Interviewer: The target is the bacterial phosphoribosylformylglycinamidine synthase subunit PurS.

Its sequence is: MKAIVYVTLKTGILDPQGQAVHKTLSRLGYDEVEGVRVGKYVEIELSEADVARARERVTAMCRELIANQVIENFRVEVVTEGPGEGPGAGGEGG

The starting minibinder is: GYSVDELVYFLLKRAYKIVDKPDPSRKEIYDAMEQAVRVADKAKTIRQYELASGAKTELRDLLN

Predicted starting complex, target first:
């Protein structure tokens, strides 16, 4: 079983890397871009077989280590073994 | 006192408002850059340092 974690900065605070990317995209002619946020993508391989348990455990990992709850939000997706599974529900903002 | 993470949060929030303004004053830019230096000096993680240092850079670019 595999979990995917998306970590982004909270809304309303500066993302310096996102700001730099946005300025570059504007110079390249992508004026339709209204903003850019750059985050972390984390893949976690798990021996847990129960999806609900896996989500709970990974959410705890995010709160304790993977995400900084003061400055970041996170979203957790649990992927079952098999091609083409859609994103799982229910990361938590932090 | 505030944690280093809280200091980073307050810095990034202030910087966000300045960067979003059409004509921020040079004083508020310099004050926020000075705050960014102090927060970077207190950083205990690479992430804290990168965010504070990046905020300083983006603020400084407003002066150029």
């Amino acid at each position: 079983m595999k979990a995917i974690v998306y970590v982004t900065l909270k809304t309303g605070i500066l993302d310096p890397q996102g700001q730099a990317v946005h300025k570059t995209l504007s110079r390249l002619g992508y004026d339709e871009v209204e903003g850019v946020r750059v985050g972390k993508y984390v893949e976690i391989e798990l021996s847990e077989a129960d999806v609900a348990r896996a989500r709970e455990r990974v959410t705890a990992m995010c709160r304790e280590l993977i995400a900084n709850q003061v400055i970041e939000n996170f979203r957790v997706e649990v992927v079952t073994e098999g091609p083409g599974e859609g994103p799982g529900a229910g990361g938590e903002g932090g | 006192g505030y944690s280093v993470d809280e200091l980073v949060y307050f810095l990034l929030k202030r910087a966000y408002k300045i960067v979003d303004k059409p004509d921020p004053s040079r004083k508020e830019i310099y004050d926020a850059m000075e705050q960014a230096v102090r927060v970077a000096d207190k950083a205990k993680t690479i992430r804290q340092y990168e965010l504070a240092s990046g905020a300083k850079t983006e603020l400084r670019d407003l002066l150029n």

Designer: None of these binders has been made or assayed, so every structure and outcome is a prediction.

Interviewer: What does R47Y, in the binder's third helix, do?

Designer: Predicted affinity rises, and this mutant becomes the incumbent, the design that further mutations build on. The arginine forms a salt bridge with target E72. Tyrosine hydrogen-bonds to that glutamate instead and packs against both it and target I71, although binder L51 loses contact with target L9. The ring and hydroxyl probably suit a spot where a hydrophobic residue adjoins a charged one.

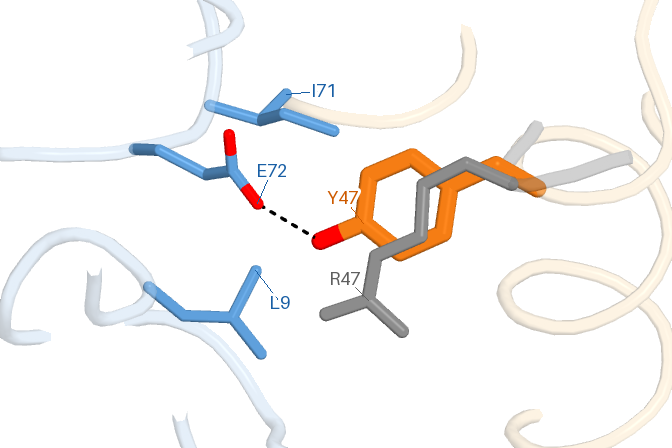
R47Y near target L9, I71 and E72, with the old side chain gray, the new one orange and target residues blue. Here and below, any dashes link polar atoms that lie close in one sampled model; the discussion ignores those that don't recur across predictions.

Interviewer: How does E58S, in the same helix, fare?

Designer: It scores far below the incumbent. Binder E58 lies against target L14, P16 and Q19 and forms a salt bridge with target K23. With serine, the binder has no reliable placement on the target. Glutamate offers both a carbon stem for packing and a charged tip, and serine is probably too short to replace either.

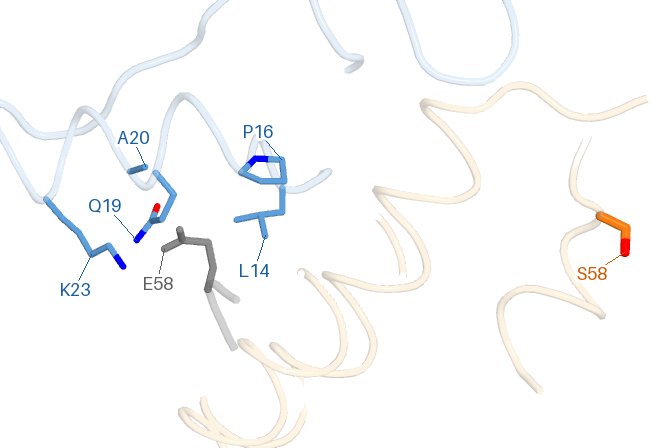
E58S laid onto the incumbent's pose, with target L14, P16, Q19, A20 and K23.

Interviewer: And G54F, one helical turn earlier?

Designer: Predicted affinity falls sharply. Binder G54 only grazes target P16, and the phenylalanine mutant yields no convincing complex. A glycine at an interface can look like a gap to fill, but here its lack of a side chain may be what lets the helix approach the target.

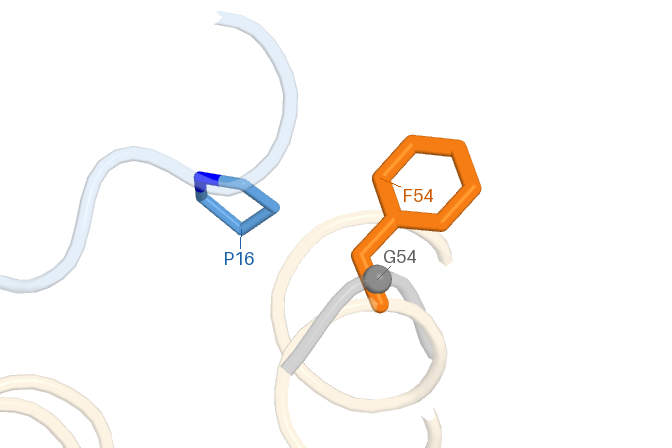
G54F beside target P16.

Interviewer: What about D5S with L12V, both in the first helix?

Designer: The pair scores far below the incumbent. Binder D5 hydrogen-bonds to target N68 and rests against V70, while binder L12 packs against target I13 and shares a backbone hydrogen bond with L14. The mutant's binding position is uncertain. Shorter side chains may fail to reach these partners, but I cannot divide the blame between the mutations.

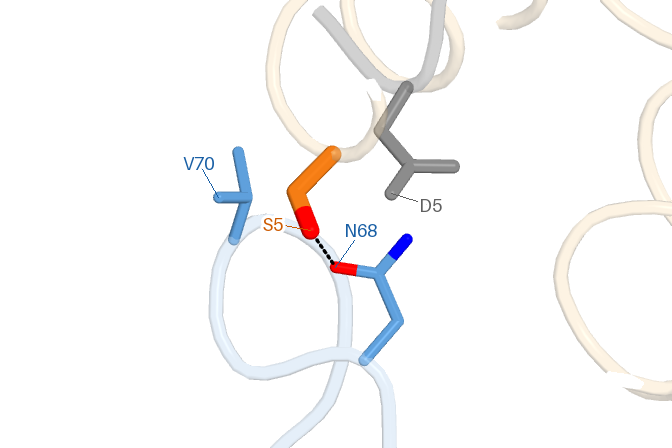
D5S with target N68 and V70.

Interviewer: Suppose L12V comes with D61S instead.

Designer: Again predicted affinity falls a long way, and no dependable complex emerges. Serine removes the charge that binder D61, in the third helix, uses to pair with target K23. Valine is shorter than leucine and less comfortable in a helix, which could disturb the fit against target I13. L12V is common to both losses, making it a suspect, though neither mutant isolates it.

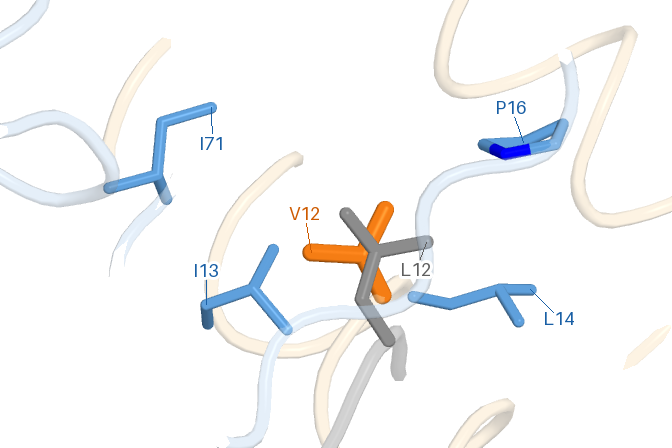
L12V among target I13, L14, P16 and I71.

Interviewer: What happens with A55F alone?

Designer: That mutant scores far below the incumbent. Binder A55, in the third helix, makes only glancing contact with target L14 and P16, and with phenylalanine the prediction cannot place the binder with confidence. As at neighbouring position 54, I infer that there is too little room for a ring.

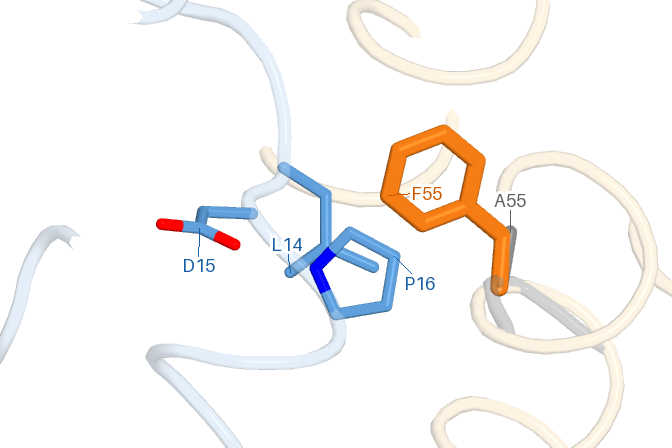
A55F superimposed on the incumbent's pose, with target L14, D15 and P16.

Interviewer: How do L12F and E58F do together?

Designer: Predicted affinity falls steeply. The incumbent uses these residues to hold target I13 and the patch around P16, and the mutant has no trustworthy bound arrangement. Phenylalanine cannot replace the salt bridge to target K23, and either rigid ring might crowd the target. Their separate effects are unknown.

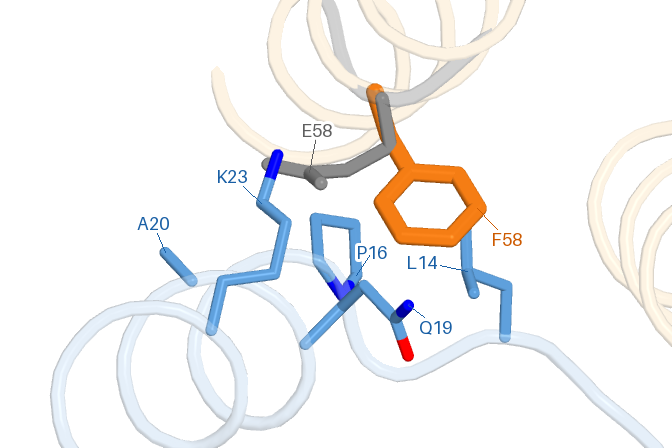
E58F laid onto the incumbent's pose, with target L14, P16, Q19, A20 and K23.

Interviewer: And K13R with E58L?

Designer: They score far below the incumbent. In the first helix, arginine brushes target G12 and I13 just as lysine does. Leucine at 58 keeps the packing against target L14, P16 and Q19 but loses the salt bridge to K23, and binder V19 loses contact with target L14. This suggests that packing alone is insufficient at 58, although K13R may contribute to the loss.

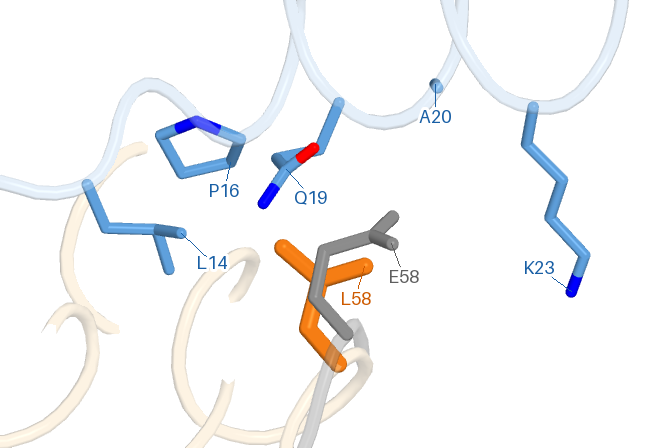
E58L with target L14, P16, Q19, A20 and K23.

Interviewer: What does K13N do by itself?

Designer: Predicted affinity is essentially unchanged, so the incumbent stays, still carrying only R47Y. Where lysine skims target G12 and I13, asparagine makes a hydrogen bond to the backbone of G12. A new hydrogen bond need not bring a net gain, perhaps because both partners give up bonds to water to form it.

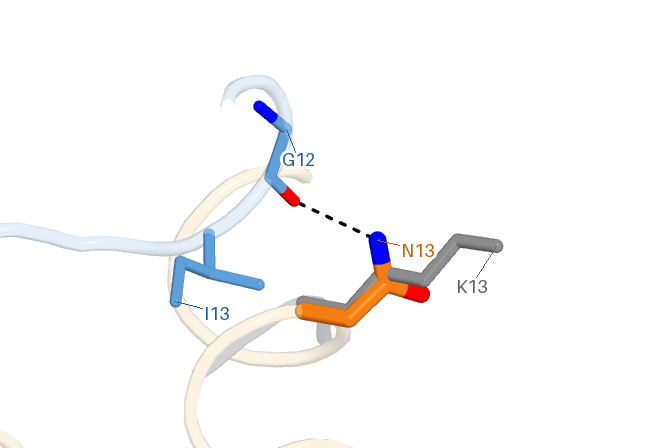
K13N beside target G12 and I13.

Interviewer: What about A55E with E58Q?

Designer: This mutant scores far below the incumbent, and its placement is unresolved. Glutamine has roughly glutamate's shape but lacks the charge for a salt bridge with target K23. Meanwhile, A55E puts a larger, charged group near the hydrophobic target residues L14 and P16. Either change could account for the result.

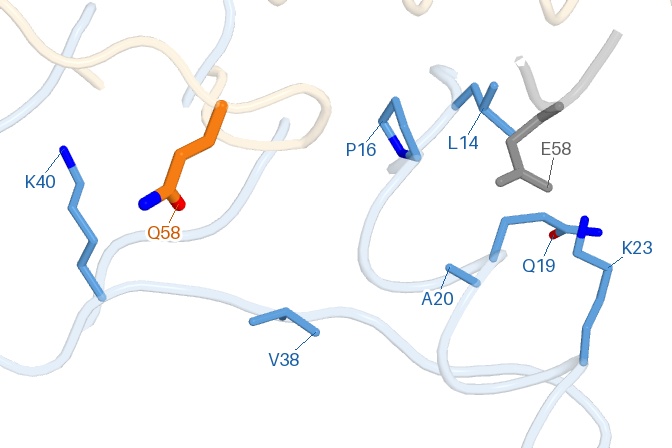
E58Q overlaid on the incumbent's pose, with target L14, P16, Q19, A20, K23, V38 and K40.

Interviewer: How does G54I compare?

Designer: Predicted affinity falls heavily. Glycine's light touch on target P16 gives way to a complex too uncertain to interpret. Isoleucine is smaller than phenylalanine, but it branches right beside the backbone, where space seems to be scarce.

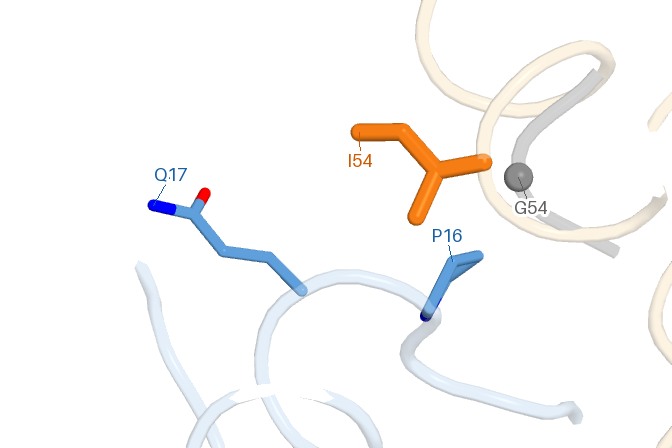
G54I near target P16 and Q17.

Interviewer: And Y16T combined with A55L?

Designer: The combination scores far below the incumbent. Binder Y16, in the first helix, lies along target loop residues G12, I13 and L14, and the mutant finds no clear seat on the target. Threonine may be too short to cover that stretch, while leucine may overfill alanine's place beside target L14 and P16. This mutant cannot distinguish those explanations.

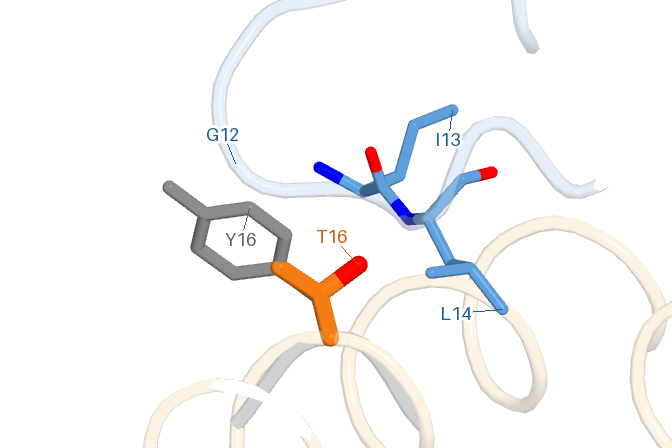
Y16T laid onto the incumbent's pose, with target G12, I13 and L14.

Interviewer: What does G54Y give?

Designer: A large fall in predicted affinity. Tyrosine does pack against target P16, which glycine hardly reaches, so the contacts alone do not explain the loss. Taken with phenylalanine and isoleucine, it suggests that accommodating bulk here costs more than the added contact returns.

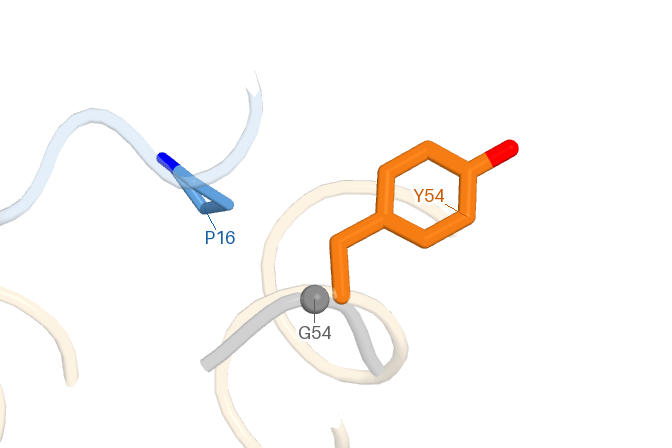
G54Y beside target P16.

Interviewer: How about D5N and Y9I in the first helix?

Designer: Together they score far below the incumbent. Asparagine preserves aspartate's hydrogen bond to target N68 and its contact with V70. Binder Y9 packs against target I13 and I71, whereas isoleucine touches V70 and I71, letting go of I13. That lost reach is a plausible cause, but so is the removal of charge at binder position 5.

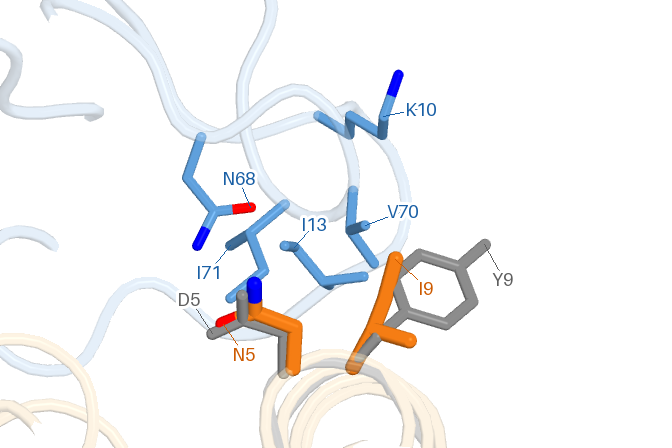
Y9I and D5N with target K10, I13, N68, V70 and I71.

Interviewer: And if Y9I is paired with A55M?

Designer: Predicted affinity falls sharply, with no credible bound structure. The mutant gives up the ring that spans target I13 and I71 and adds a long side chain near target L14 and P16. Methionine is flexible, but it may still be too large there. Neither mutation can be blamed individually.

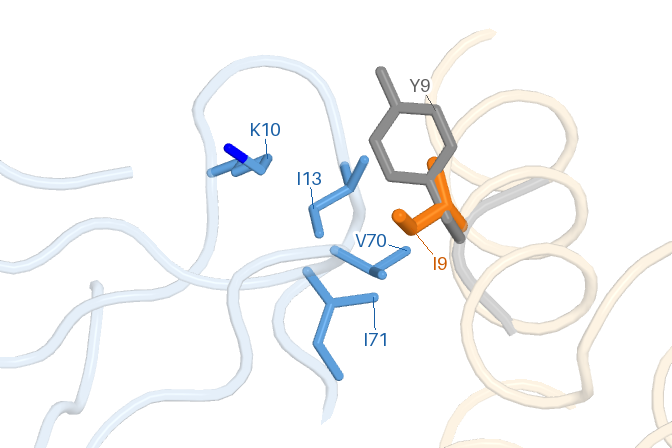
Y9I superimposed on the incumbent's pose, with target K10, I13, V70 and I71.

Interviewer: What happens with Y47N?

Designer: It scores far below the incumbent, so tyrosine stays. That residue packs against target I71 and E72 and hydrogen-bonds to E72, while asparagine leaves the binder's position in doubt. Asparagine can form hydrogen bonds too, but it probably lacks the reach that both tyrosine and the original arginine have.

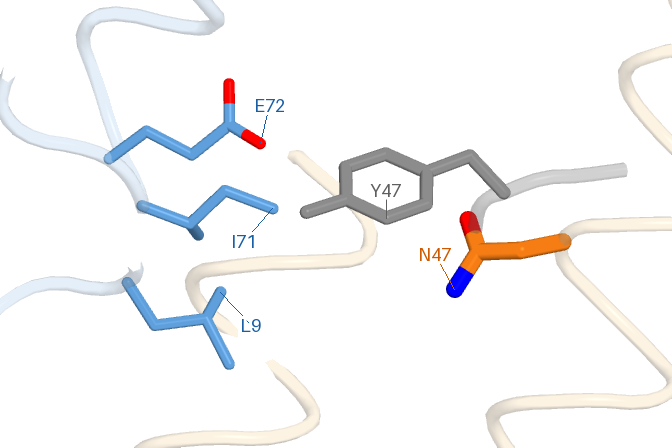
Y47N laid onto the incumbent's pose, with target L9, I71 and E72.

Interviewer: How do L12I and E58I fare?

Designer: Predicted affinity falls by a wide margin, and the complex is poorly defined. Isoleucine at 58 cannot pair with target K23. At 12 it keeps leucine's size but moves the branch toward the backbone, possibly upsetting the fit against target I13 and L14. Because the changes come together, I cannot say whether L12I alone would be tolerated.

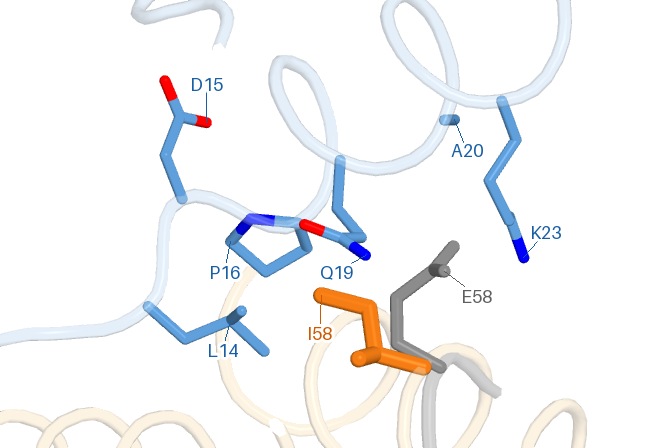
E58I overlaid on the incumbent's pose, with target L14, D15, P16, Q19, A20 and K23.

Interviewer: What about Y16K with T57K?

Designer: This mutant scores above the incumbent and replaces it, so both mutations join R47Y. Lysine at 16 packs against target G12, I13 and L14 as tyrosine does, presumably using its long carbon stem, and binder L12 gains contact with target P16. Position 57, in the third helix, has no lasting target contact as either threonine or lysine. Lysine favours helices more than threonine does, so it might help indirectly, but the credit belongs to the pair.

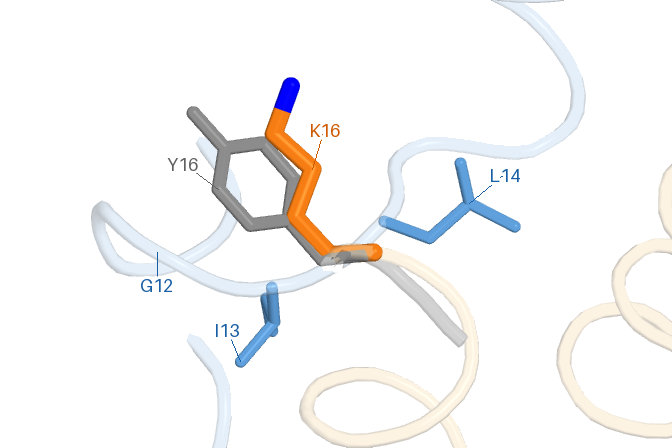
Y16K alongside target G12, I13 and L14.

Interviewer: And K13Y with I46K?

Designer: Predicted affinity rises, and both mutations are carried forward. Tyrosine at 13 packs against target I13, which lysine only brushes, and binder V19 gains contact with target Q19. Binder position 46, in the third helix, makes no consistent target contact before or after. Extra hydrophobic packing is a reasonable explanation, and it would fit the neutral result for the small, polar asparagine, but I46K may also contribute.

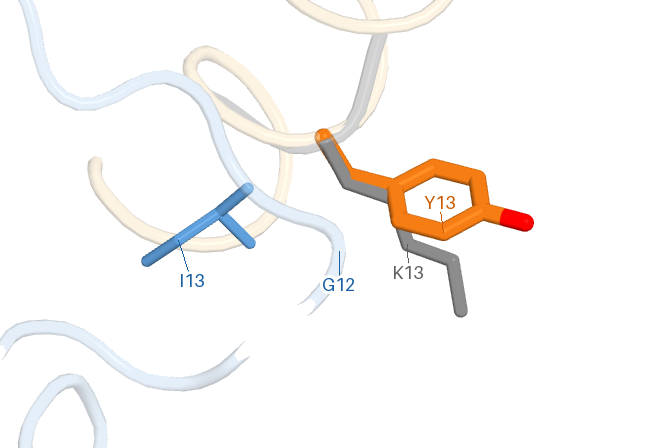
K13Y beside target G12 and I13.

Interviewer: Which design is best overall?

Designer: The one carrying R47Y, Y16K, T57K, K13Y and I46K. It scores far above the starting design, and its interface is predicted with confidence.

Its sequence is: GYSVDELVYFLLYRAKKIVDKPDPSRKEIYDAMEQAVRVADKAKTKYQYELASGAKKELRDLLN

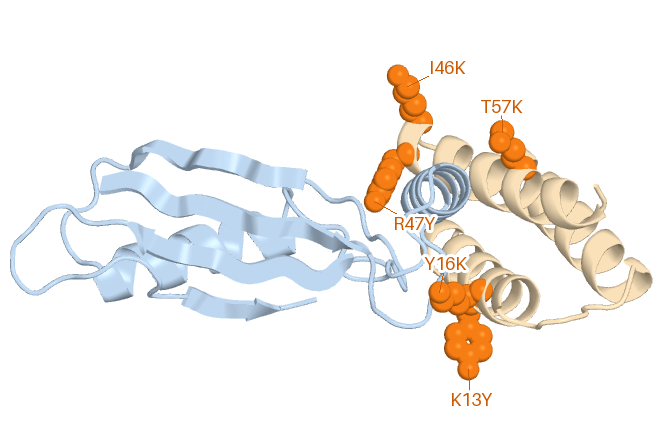
The whole final complex, with the target pale blue, the binder pale orange and side chains that differ from the start as orange spheres.

Interviewer: What does this target want from a binder?

Designer: The predictions favour broad packing against two target loops, one around I13 and L14 and the other around V70 and I71, with polar contacts on either side. In the binder's first helix, V8, Y9, L12 and A15 supply hydrophobic surface, L12 adds a backbone hydrogen bond to target L14, and D5 hydrogen-bonds to target N68. The best design also has an aromatic ring at 13, a long lysine at 16 and V19 against target Q19. Most evidence on this helix comes from paired mutations, so individual preferences are tentative.

In the third helix, the predictions favour tyrosine at 47, combining packing with a hydrogen bond to target E72, and glutamate at 58, combining packing with a salt bridge to target K23. Binder D61 pairs with the same lysine, and binder L51 covers target L9 and P16.

They disfavour a short side chain at 47 or 58, and every mutant that removes the charge at 58 or replaces binder D5, Y9, L12 or D61 scores far lower, though usually with a second mutation present. Bulk at 54 and 55 is also best avoided: glycine and alanine appear to leave the room that target P16 needs.